# Reading an antibody interface on an ArsR-type domain, one substitution at a time

## The target and the starting design

The target is an HTH arsR-type domain-containing protein from unclassified Caldithrix, and the sequence shown may be only one domain of it. Proteins of the ArsR family typically bind DNA through a winged helix-turn-helix fold.

Target sequence: MISDLHEFFKALGDFTRLRIINLLIHLPALNVNDLCAILNQPQSKISRHLNVLRNTKWVIFTRRDKWIYYKVNPEVNQLLLNVLKEIFQGHLQYESDLKNARSKYGNELMKKQIT

The binder is an antibody Fv, a VH paired with a VL.

Starting design: VH: QVQLTESGPGLVAPSQSLSITCTVSGFSLTNYEVHWVRQPPGKGLEWLVVIPWDDDKSYNSALKSRLSISKDNSKSQVFLKMNSLQTDDTAMYYCAREGYEFYWGQGTTLTVSS VL: DIELTQSPATLSVTPGDSVSLSCRASQSVDDLLHWYQQKSHESPRLLIKYATQLVSGIPSRFSGSGSGTDFTLSINSVETEDFGMYFCQQILSQELTFGGGTKLEIK

Backbone model:
């Protein structure tokens, strides 16, 4: 259960974190390198924001070989995720991020969920 | 409420096989990973195997040849099998769910003795 | 793969004492380390997650610090229910590993 609601919602108050959440709602699990490439952002910045998202229970991670992959925490309310999907639609940056992800990772990303 | 309950044979002779069932509730096996971990009497914890939601299993490399894991999502059950048991396989066997954090079962004791 | 070395192996204390338990990793695990308490014949109980975060329902006398290779679990003013085993666990590598444990016992 998400027990610290103000910190949970406060995590949405950052542009980079919203871009990360948008990708993880629409795509299978992604690692730090995937996010850096898709968002065109440095690893230190992405890693810092992933730690905030992890600590506020927006995301969890799994291990595949030597890589850590992040996905939306299954405990996050699905209605909230659906509302976020609708809100992101039509906003240029978030649409561009999804296009960039599909361009770079295409069928392999959708097919395997990882890598 | 997340719960995990292990059930197994208790006592097994050397060279035989172990089968243990983990029955889970409060979460779906399609969303979370389940691990098996054992603890010999008076010793530390040893990770054995994980079965993730997408069935891409991973094993302790030293034990891989003797271990298998499977699950039945509809019955909310995870199954561990270990072959060629020896007396040093005597331990408490736990299943645990990993999500944001680990939730542990109560454990089941296996004694390997002739 | 990643070894966790806990020290000391045993701590003998009187209730009311404050203690620190050490866990050292053979390579950096960042903050991907958990602390557990285990009492005789019980399953592990999570105390501290991600090196420093107190788990809901755990008394505030427990705290965690460190990152990378050196981690500390602290207990301020030990109570009689705190006696037992304490383990660290790294969750960075796929082959998960645990420390050998520190036994906290009454003096």
């Amino acid at each position: 259960m998400i027990s610290d609601l103000h910190e949970f919602f406060k995590a949405l108050g950052d542009f980079t974190r919203l871009r990360i959440i948008n990708l993880l709602i629409h795509l299978p699990a992604l690692n730090v390198n995937d996010l850096c490439a898709i968002l065109n952002q440095p690893q230190s910045k992405i890693s810092r924001h992933l730690n905030v998202l992890r600590n506020t229970k927006w995301v969890i991670f799994t291990r595949r070989d030597k890589w850590i992959y992040y996905k939306v925490n299954p405990e996050v309310n699905q209605l909230l995720l659906n509302v976020l999907k609708e809100i992101f639609q039509g906003h240029l940056q978030y649409e561009s991020d999804l296009k960039n992800a599909r361009s770079k990772y295409g069928n392999e990303l959708m097919k395997k969920q990882i890598t | 409420q997340v719960q995990l309950t292990e059930s197994g044979p208790g006592l097994v002779a050397p060279s035989q096989s172990l089968s243990i069932t983990c029955t889970v509730s409060g979460f779906s096996l399609t969303n979370y990973e389940v691990h098996w971990v054992r603890q010999p009497p008076g010793k530390g914890l040893e990770w054995l195997v994980v079965i993730p939601w997408d069935d891409d299993k991973s094993y302790n490399s030293a034990l891989k040849s003797r271990l298998s894991i499977s699950k039945d999502n509809s019955k909310s059950q995870v199954f561990l099998k270990m072959n060629s048991l020896q007396t040093d396989d005597t331990a408490m066997y736990y299943c645990a769910r990993e999500g944001y954090e680990f939730y542990w079962g109560q454990g089941t004791t296996l004694t390997v003795s002739s | 793969d990643i070894e966790l070395t806990q020290s000391p192996a045993t701590l003998s204390v009187t209730p009311g004492d404050s203690v620190s338990l050490s866990c050292r990793a053979s390579q950096s695990v960042d903050d991907l380390l958990h602390w557990y308490q285990q009492k005789s014949h019980e399953s592990p109980r999570l105390l501290i997650k991600y090196a420093t975060q107190l788990v809901s329902g755990i008394p505030s006398r427990f705290s965690g610090s460190g990152s990378g290779t050196d981690f500390t679990l602290s207990i301020n003013s030990v109570e009689t229910e705190d006696f037992g085993m304490y383990f660290c666990q790294q969750i960075l590598s796929q082959e998960l590993t645990f420390g050998g444990g520190t036994k906290l016992e009454i003096k």

Structures and outcomes alike are computed here: each result is a predicted change in binding, and nothing has been measured. Residues are numbered sequentially along each chain, not by an antibody scheme.

How does the starting design sit? In the model, both chains straddle the target's strand residues I60 to K71. VH W53 lies against target T62 and K71, while VH E33 hydrogen-bonds to T62. Acids meet bases around them: VH D54 and D56 pair with target R64, VH E98 with R63, and VL D31 with R54. VH Y100 rests on target R54 and K57. On the VL side, L32, Y50 and I91 gather around target F61, Q53 hydrogen-bonds to N55, and Q94 and L96 lie against R63.

## Trial 1: VL L32D and VL Q94N

Q: In CDR-L1, L32D turns an oily side chain into an acid. In CDR-L3, Q94N shortens an amide. What happens to the pair?

A: It ranks far worse, so the parent sequence stays as it is. L32 had been resting on target F61 and Q94 on target R63; the variant has no reliably predicted placement for either new residue. A likely reason is that a charged group suits the aromatic F61 poorly, but the trial cannot separate the two substitutions.

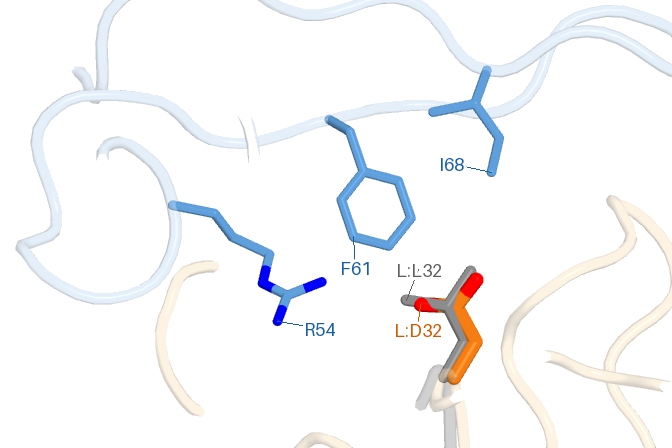
VL L32D laid onto the earlier design's pose, with target R54, F61 and I68; the old side chain is gray, the new one orange and the target's residues blue. Throughout, dashed lines are the polar contacts of just the one model drawn; the text follows the consensus of the predictions, so the two can differ.

## Trial 2: VH H35V, VH W53T and VL L32R

Q: Now L32 becomes a base instead, while VH loses two aromatic side chains, H35 in CDR-H1 and W53 in CDR-H2. Does the interface cope?

A: This trio is expected to hurt binding badly, and the parent sequence is kept. W53 had covered target T62 and K71, L32 had sat on F61, and H35 had only grazed R63. None of the replacements is placed with confidence. Losing the broad tryptophan surface may contribute, as may putting charge beside F61, though the blame cannot be divided.

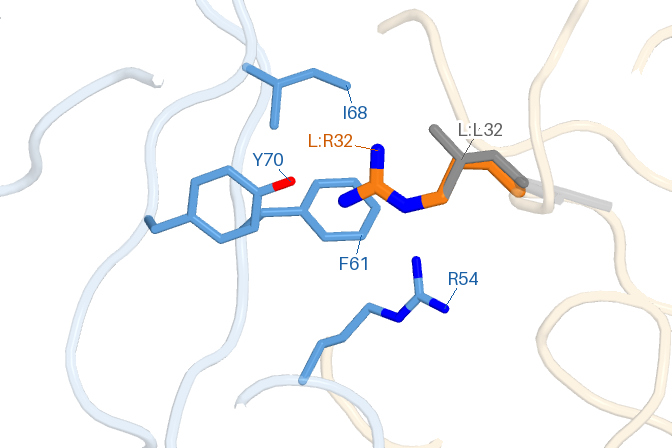
VL L32R laid onto the earlier design's pose, with target R54, F61, I68 and Y70.

## Trial 3: VH E33Y, VL S93Q and VL Q94N

Q: In CDR-H1, E33Y trades an acid for an aromatic ring. In CDR-L3, S93Q adds length and Q94N removes it. Better or worse?

A: Far worse in silico, so nothing is carried forward. E33 had held target T62 by a hydrogen bond, S93 had sat lightly near R63, and Q94 had rested on R63. The model offers no dependable position for the new side chains. One plausible factor is the loss of E33's negative charge near the basic R63, but three substitutions moved together.

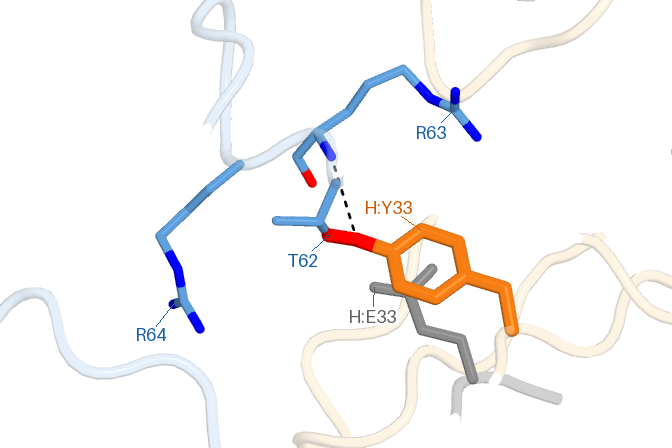
VH E33Y with target T62, R63 and R64.

## Trial 4: VH Y100G and VL L92G

Q: Two CDR-H3 and CDR-L3 side chains are cut back to glycine. Can removing so much be worthwhile?

A: The pair outperforms the parent sequence in silico and replaces it. Y100 gives up its contacts with target R54 and K57, and G100 merely skims F61. L92 had brushed R63 and I68; G92 stays near R63 alone. Elsewhere, VH Y32 now rests on I60 and hydrogen-bonds to N73, while VL Q94 comes off R63. Perhaps the smaller residues let the chains settle differently, but which substitution matters is unresolved.

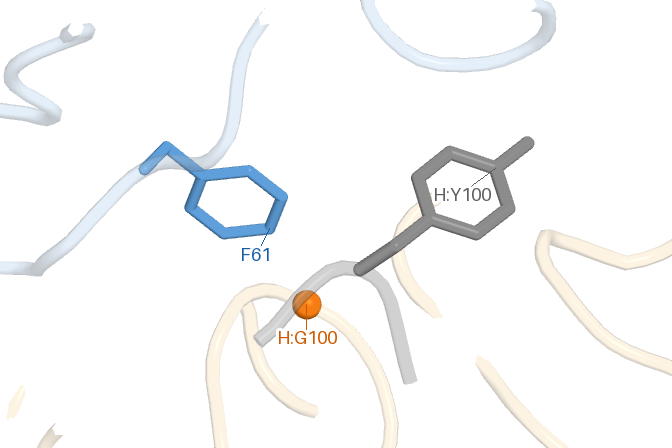
VH Y100G with target F61, the old binder laid onto the new pose.

## Trial 5: VH E33D

Q: Position 33 comes up again, this time alone. The acid stays, one carbon shorter. Does so small a step register?

A: Yes: E33D is predicted to strengthen binding, and it joins the parent sequence. In the current model, E33 both hydrogen-bonds to target T62 and forms a salt bridge with R63. D33 keeps the first and loses the second. The listed contacts therefore do not explain the gain, though the negative charge is retained.

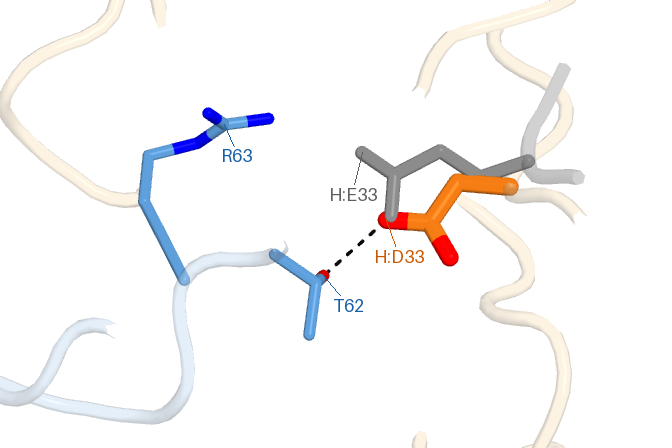
VH E33D with target T62 and R63.

## Trial 6: VH W53Q

Q: What if the CDR-H2 tryptophan becomes glutamine, smaller and polar?

A: The two rank about level, and the parent sequence keeps W53. The tryptophan lies on target F61, T62 and K71; Q53 keeps the last two and adds a hydrogen bond to K71. VH D33 and P52 gain contacts around T62 and R63, while VH Y32, D56 and R97 lose theirs with N73, R64 and E75. A new polar contact may offset the lost aromatic surface.

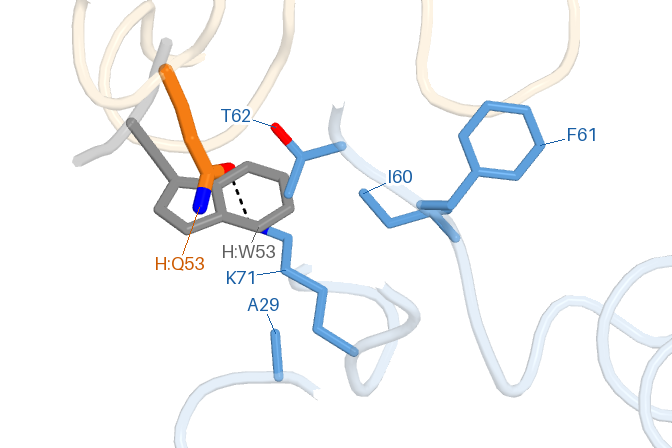
VH W53Q with target A29, I60, F61, T62 and K71.

## Trial 7: VH R97K

Q: In CDR-H3, one base replaces another. Is positive charge all that position 97 needs?

A: Apparently not, since R97K alone ranks far worse and is left behind. R97 forms a salt bridge with target E75, whereas K97 finds no lasting partner on the target. Both side chains are positively charged, so the difference probably lies in size and shape.

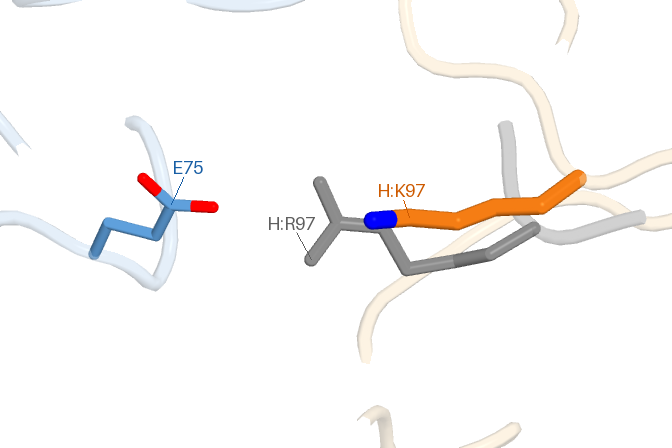
VH R97K with target E75.

## Trial 8: VH G99S and VH G100A

Q: Two neighboring glycines in CDR-H3 each receive a very small side chain. How much can that matter?

A: A great deal, by prediction: the pair is expected to hurt binding severely, and the parent sequence stands. G99 had shared a backbone-to-backbone hydrogen bond with target F61, and G100 had only skirted that residue. Neither replacement has a trustworthy position in the model. The contacts do not show why, or which substitution is responsible.

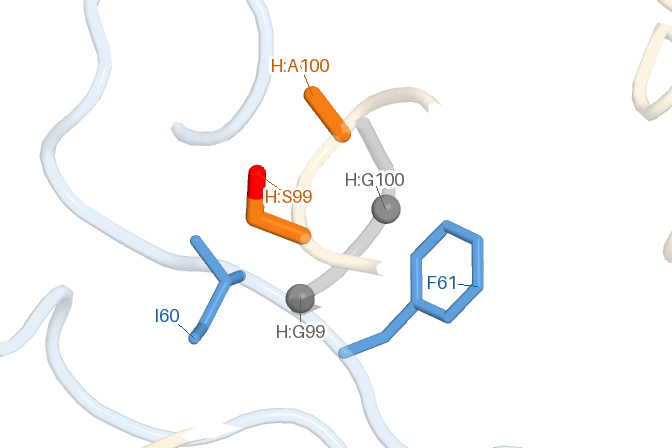
VH G99S and VH G100A with target I60 and F61.

## Trial 9: VH Y32E, VH G99N and VL Y50H

Q: An acid replaces tyrosine in CDR-H1, asparagine replaces glycine in CDR-H3, and histidine replaces tyrosine in CDR-L2. What does the trio do?

A: It underperforms by a wide margin in silico, leaving the parent sequence unchanged. Before, Y32 leaned on target I60 and P74 and hydrogen-bonded to N73, G99 joined F61 through backbone, and Y50 covered R54 and F61. Afterward, none of the three new residues can be placed confidently. Glutamate's charge is probably a poor match for the nonpolar I60 and P74, but it is only one of three changes.

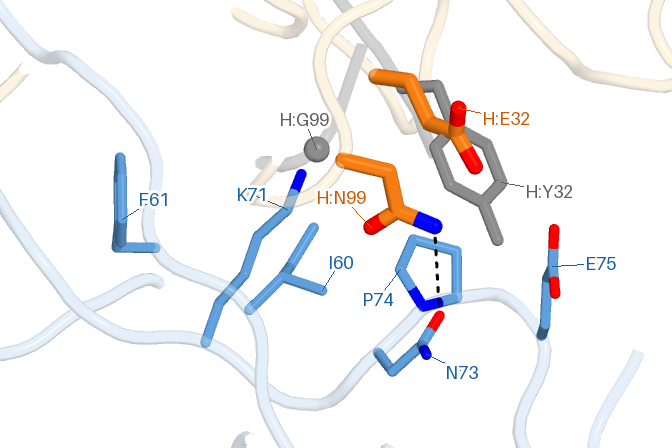
VH Y32E and VH G99N with target I60, F61, K71, N73, P74 and E75.

## Trial 10: VH R97K and VH G99I

Q: Lysine returns at position 97, now with a bulky, oily neighbor at 99. Does the company change the result?

A: The pair still ranks worse, though not by the large margin seen for R97K alone, and the parent sequence is retained. K97 again lacks a steady contact in place of the E75 salt bridge. I99 keeps the backbone link to target F61 and adds contact with I60, a sensible match of oily surfaces. VH D33 and W53 also gain contacts, but VH Y32 loses N73 and VL Y50 loses F61.

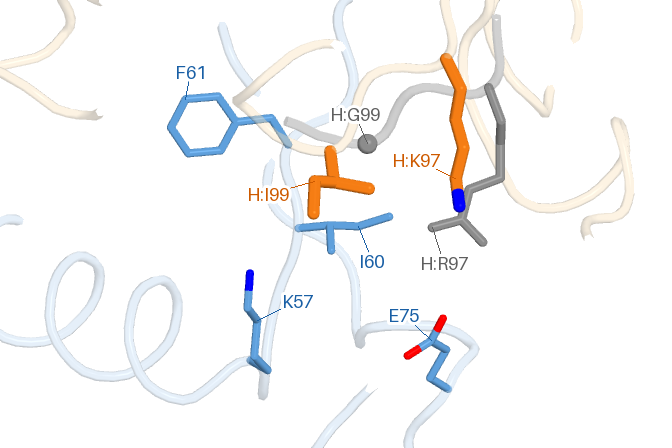
VH G99I and VH R97K with target K57, I60, F61 and E75.

## Trial 11: VH P52A, VL G92L and VL Q94S

Q: CDR-H2 loses a proline, and CDR-L3 regains its original leucine at 92 while position 94 shrinks to serine. Where does this lead?

A: The trio is expected to help, and all three substitutions enter the parent sequence. S94 keeps Q94's hydrogen bond to the backbone of target D65 and also touches K66. A52 and L92 make only light contacts, near T62 and R63 and near R63 and I68. VH D33 adds contacts with T62 and the backbone of R63, and W53 reaches P28. Against that, VH Y32 loses N73, R97 loses E75, and VL L96 loses R63. Serine's small polar side chain may suit this spot, but no single substitution earns the credit.

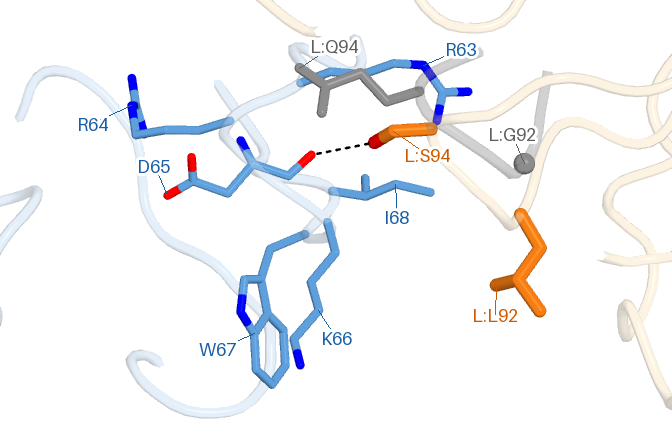
VL Q94S and VL G92L with target R63, R64, D65, K66, W67 and I68.

## Trial 12: VH D56E, VH S58A and VL L96P

Q: In CDR-H2, an acid grows longer and a serine loses its hydroxyl; in CDR-L3, leucine becomes proline. Is this a gentle set?

A: Not by prediction: it ranks far worse, and the parent sequence holds. D56 had touched target R64 and hydrogen-bonded to the backbone of D65, despite D65's like charge. E56 loses that hydrogen bond but forms a salt bridge with R64. A58 gives up a faint contact with D65, and P96 rests on R63 where L96 had only grazed it. These mixed contacts do not account for so large a drop.

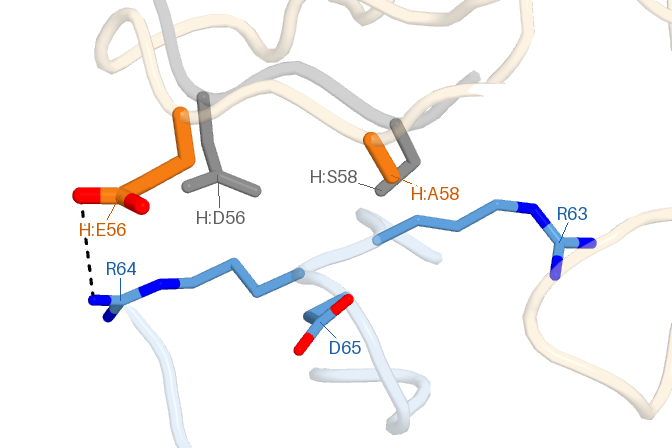
VH D56E and VH S58A with target R63, R64 and D65.

## Trial 13: VH D33G and VH A52I

Q: What if position 33 loses its side chain altogether while A52 in CDR-H2 grows?

A: The pair is predicted to weaken binding greatly, so D33 and A52 remain. D33 had hydrogen-bonded to target T62 and to the backbone of R63; G33 holds nothing steadily. I52 grazes T62, R63 and R64. VH W53 also loses its hydrogen bond to T62, and G99 its backbone link to F61, although VL L96 regains R63. Removing the acid is a likely cause, but I52 cannot be cleared.

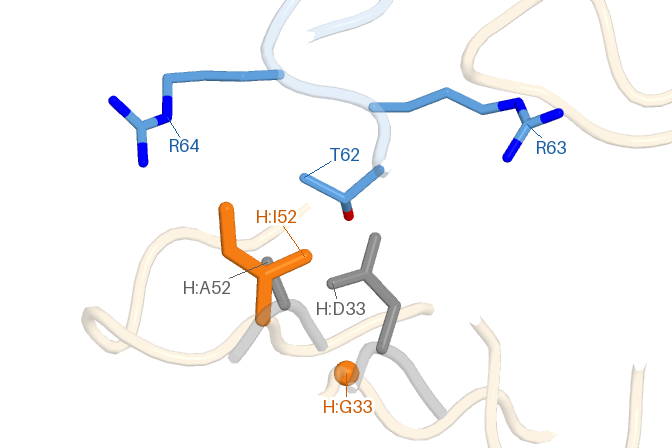
VH A52I and VH D33G with target T62, R63 and R64.

## Trial 14: VH Y32E and VH G99Y

Q: Glutamate returns at position 32, this time beside a large aromatic residue at 99. Can new contacts pay for the old ones?

A: They do not appear to: the pair ranks far worse, and the parent sequence persists. Y99 rests on target I60, N73 and E75 and hydrogen-bonds to the latter two, yet the backbone link to F61 disappears. E32 keeps P74 but loses I60, plausibly because a charged group suits that oily side chain less well than an aromatic ring. VL L96 gains R63, so a richer contact list does not guarantee a better rank.

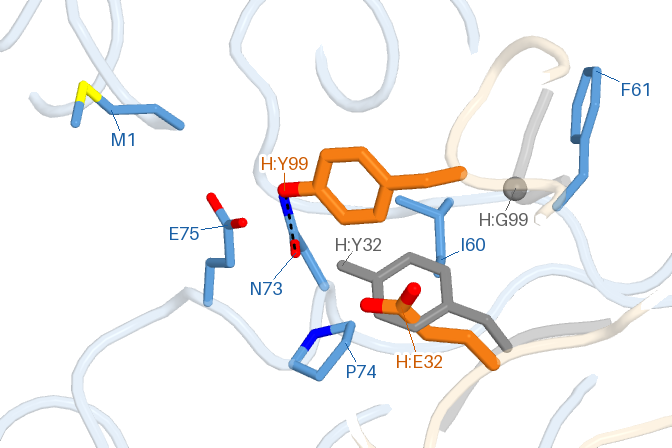
VH G99Y and VH Y32E with target M1, I60, F61, N73, P74 and E75.

## Trial 15: VL S93F and VL S94G

Q: Side by side in CDR-L3, one serine becomes a large aromatic and the other loses its side chain. Which way does the balance tip?

A: Neither way, as the pair ranks about even with the parent sequence, which is kept. F93 loses S93's backbone hydrogen bond to target R63 and merely brushes R63 and K66. G94 gives up the side-chain bond to D65's backbone but gains a backbone-to-backbone one with K66. That exchange may balance out, though the two effects cannot be separated.

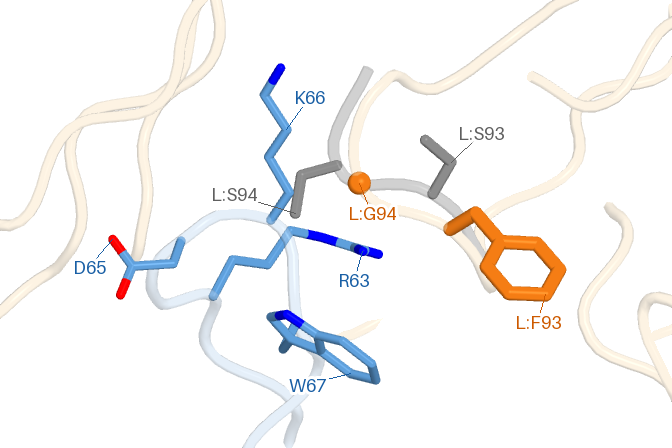
VL S94G and VL S93F with target R63, D65, K66 and W67.

## The final design

The overall best is the design from trial 11, which ranks far better than the start in silico. It differs from the start by VH E33D, P52A and Y100G and VL Q94S; L92 is back to its original identity.

Final design: VH: QVQLTESGPGLVAPSQSLSITCTVSGFSLTNYDVHWVRQPPGKGLEWLVVIAWDDDKSYNSALKSRLSISKDNSKSQVFLKMNSLQTDDTAMYYCAREGGEFYWGQGTTLTVSS VL: DIELTQSPATLSVTPGDSVSLSCRASQSVDDLLHWYQQKSHESPRLLIKYATQLVSGIPSRFSGSGSGTDFTLSINSVETEDFGMYFCQQILSSELTFGGGTKLEIK

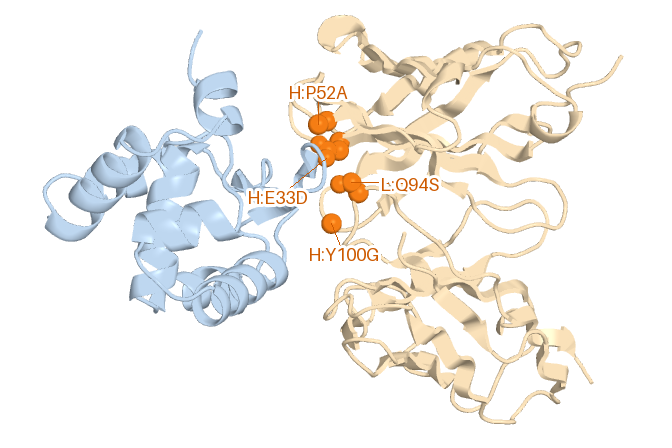
The whole final complex, target pale blue and binder pale orange, with the side chains that differ from the start as orange spheres.

## What this target wants from a binder

The predictions favor acids facing the target's basic strand. At VH 33, aspartate beats glutamate in a direct test, while tyrosine and glycine appear only in losing combinations. VH D54 and E98, never varied, pair with R64 and R63. VH D56 also looks worth keeping, although its glutamate variant came with other changes.

Around F61, the model favors an oily VL L32, supported by Y50 and I91. Both charged replacements at 32 fail, always in company. VH Y32 offers an aromatic surface to I60 and P74, and glutamate there fails twice, also in company. VH W53 is useful but not unique, since glutamine ranks about level.

In CDR-H3, R97 is best kept: lysine loses even alone. The reason remains open, because the final model lacks the E75 salt bridge. G99 is the safer choice, as every set replacing it ranks worse, and G100 arrives with a gain. In CDR-L3, small residues at 94 look acceptable, whereas asparagine appears only in failures. Position 92 seems tolerant, with both glycine and leucine present in improved designs.

What to avoid, then, is charge against F61 or I60, loss of the acid at VH 33, and trust in contact counts alone.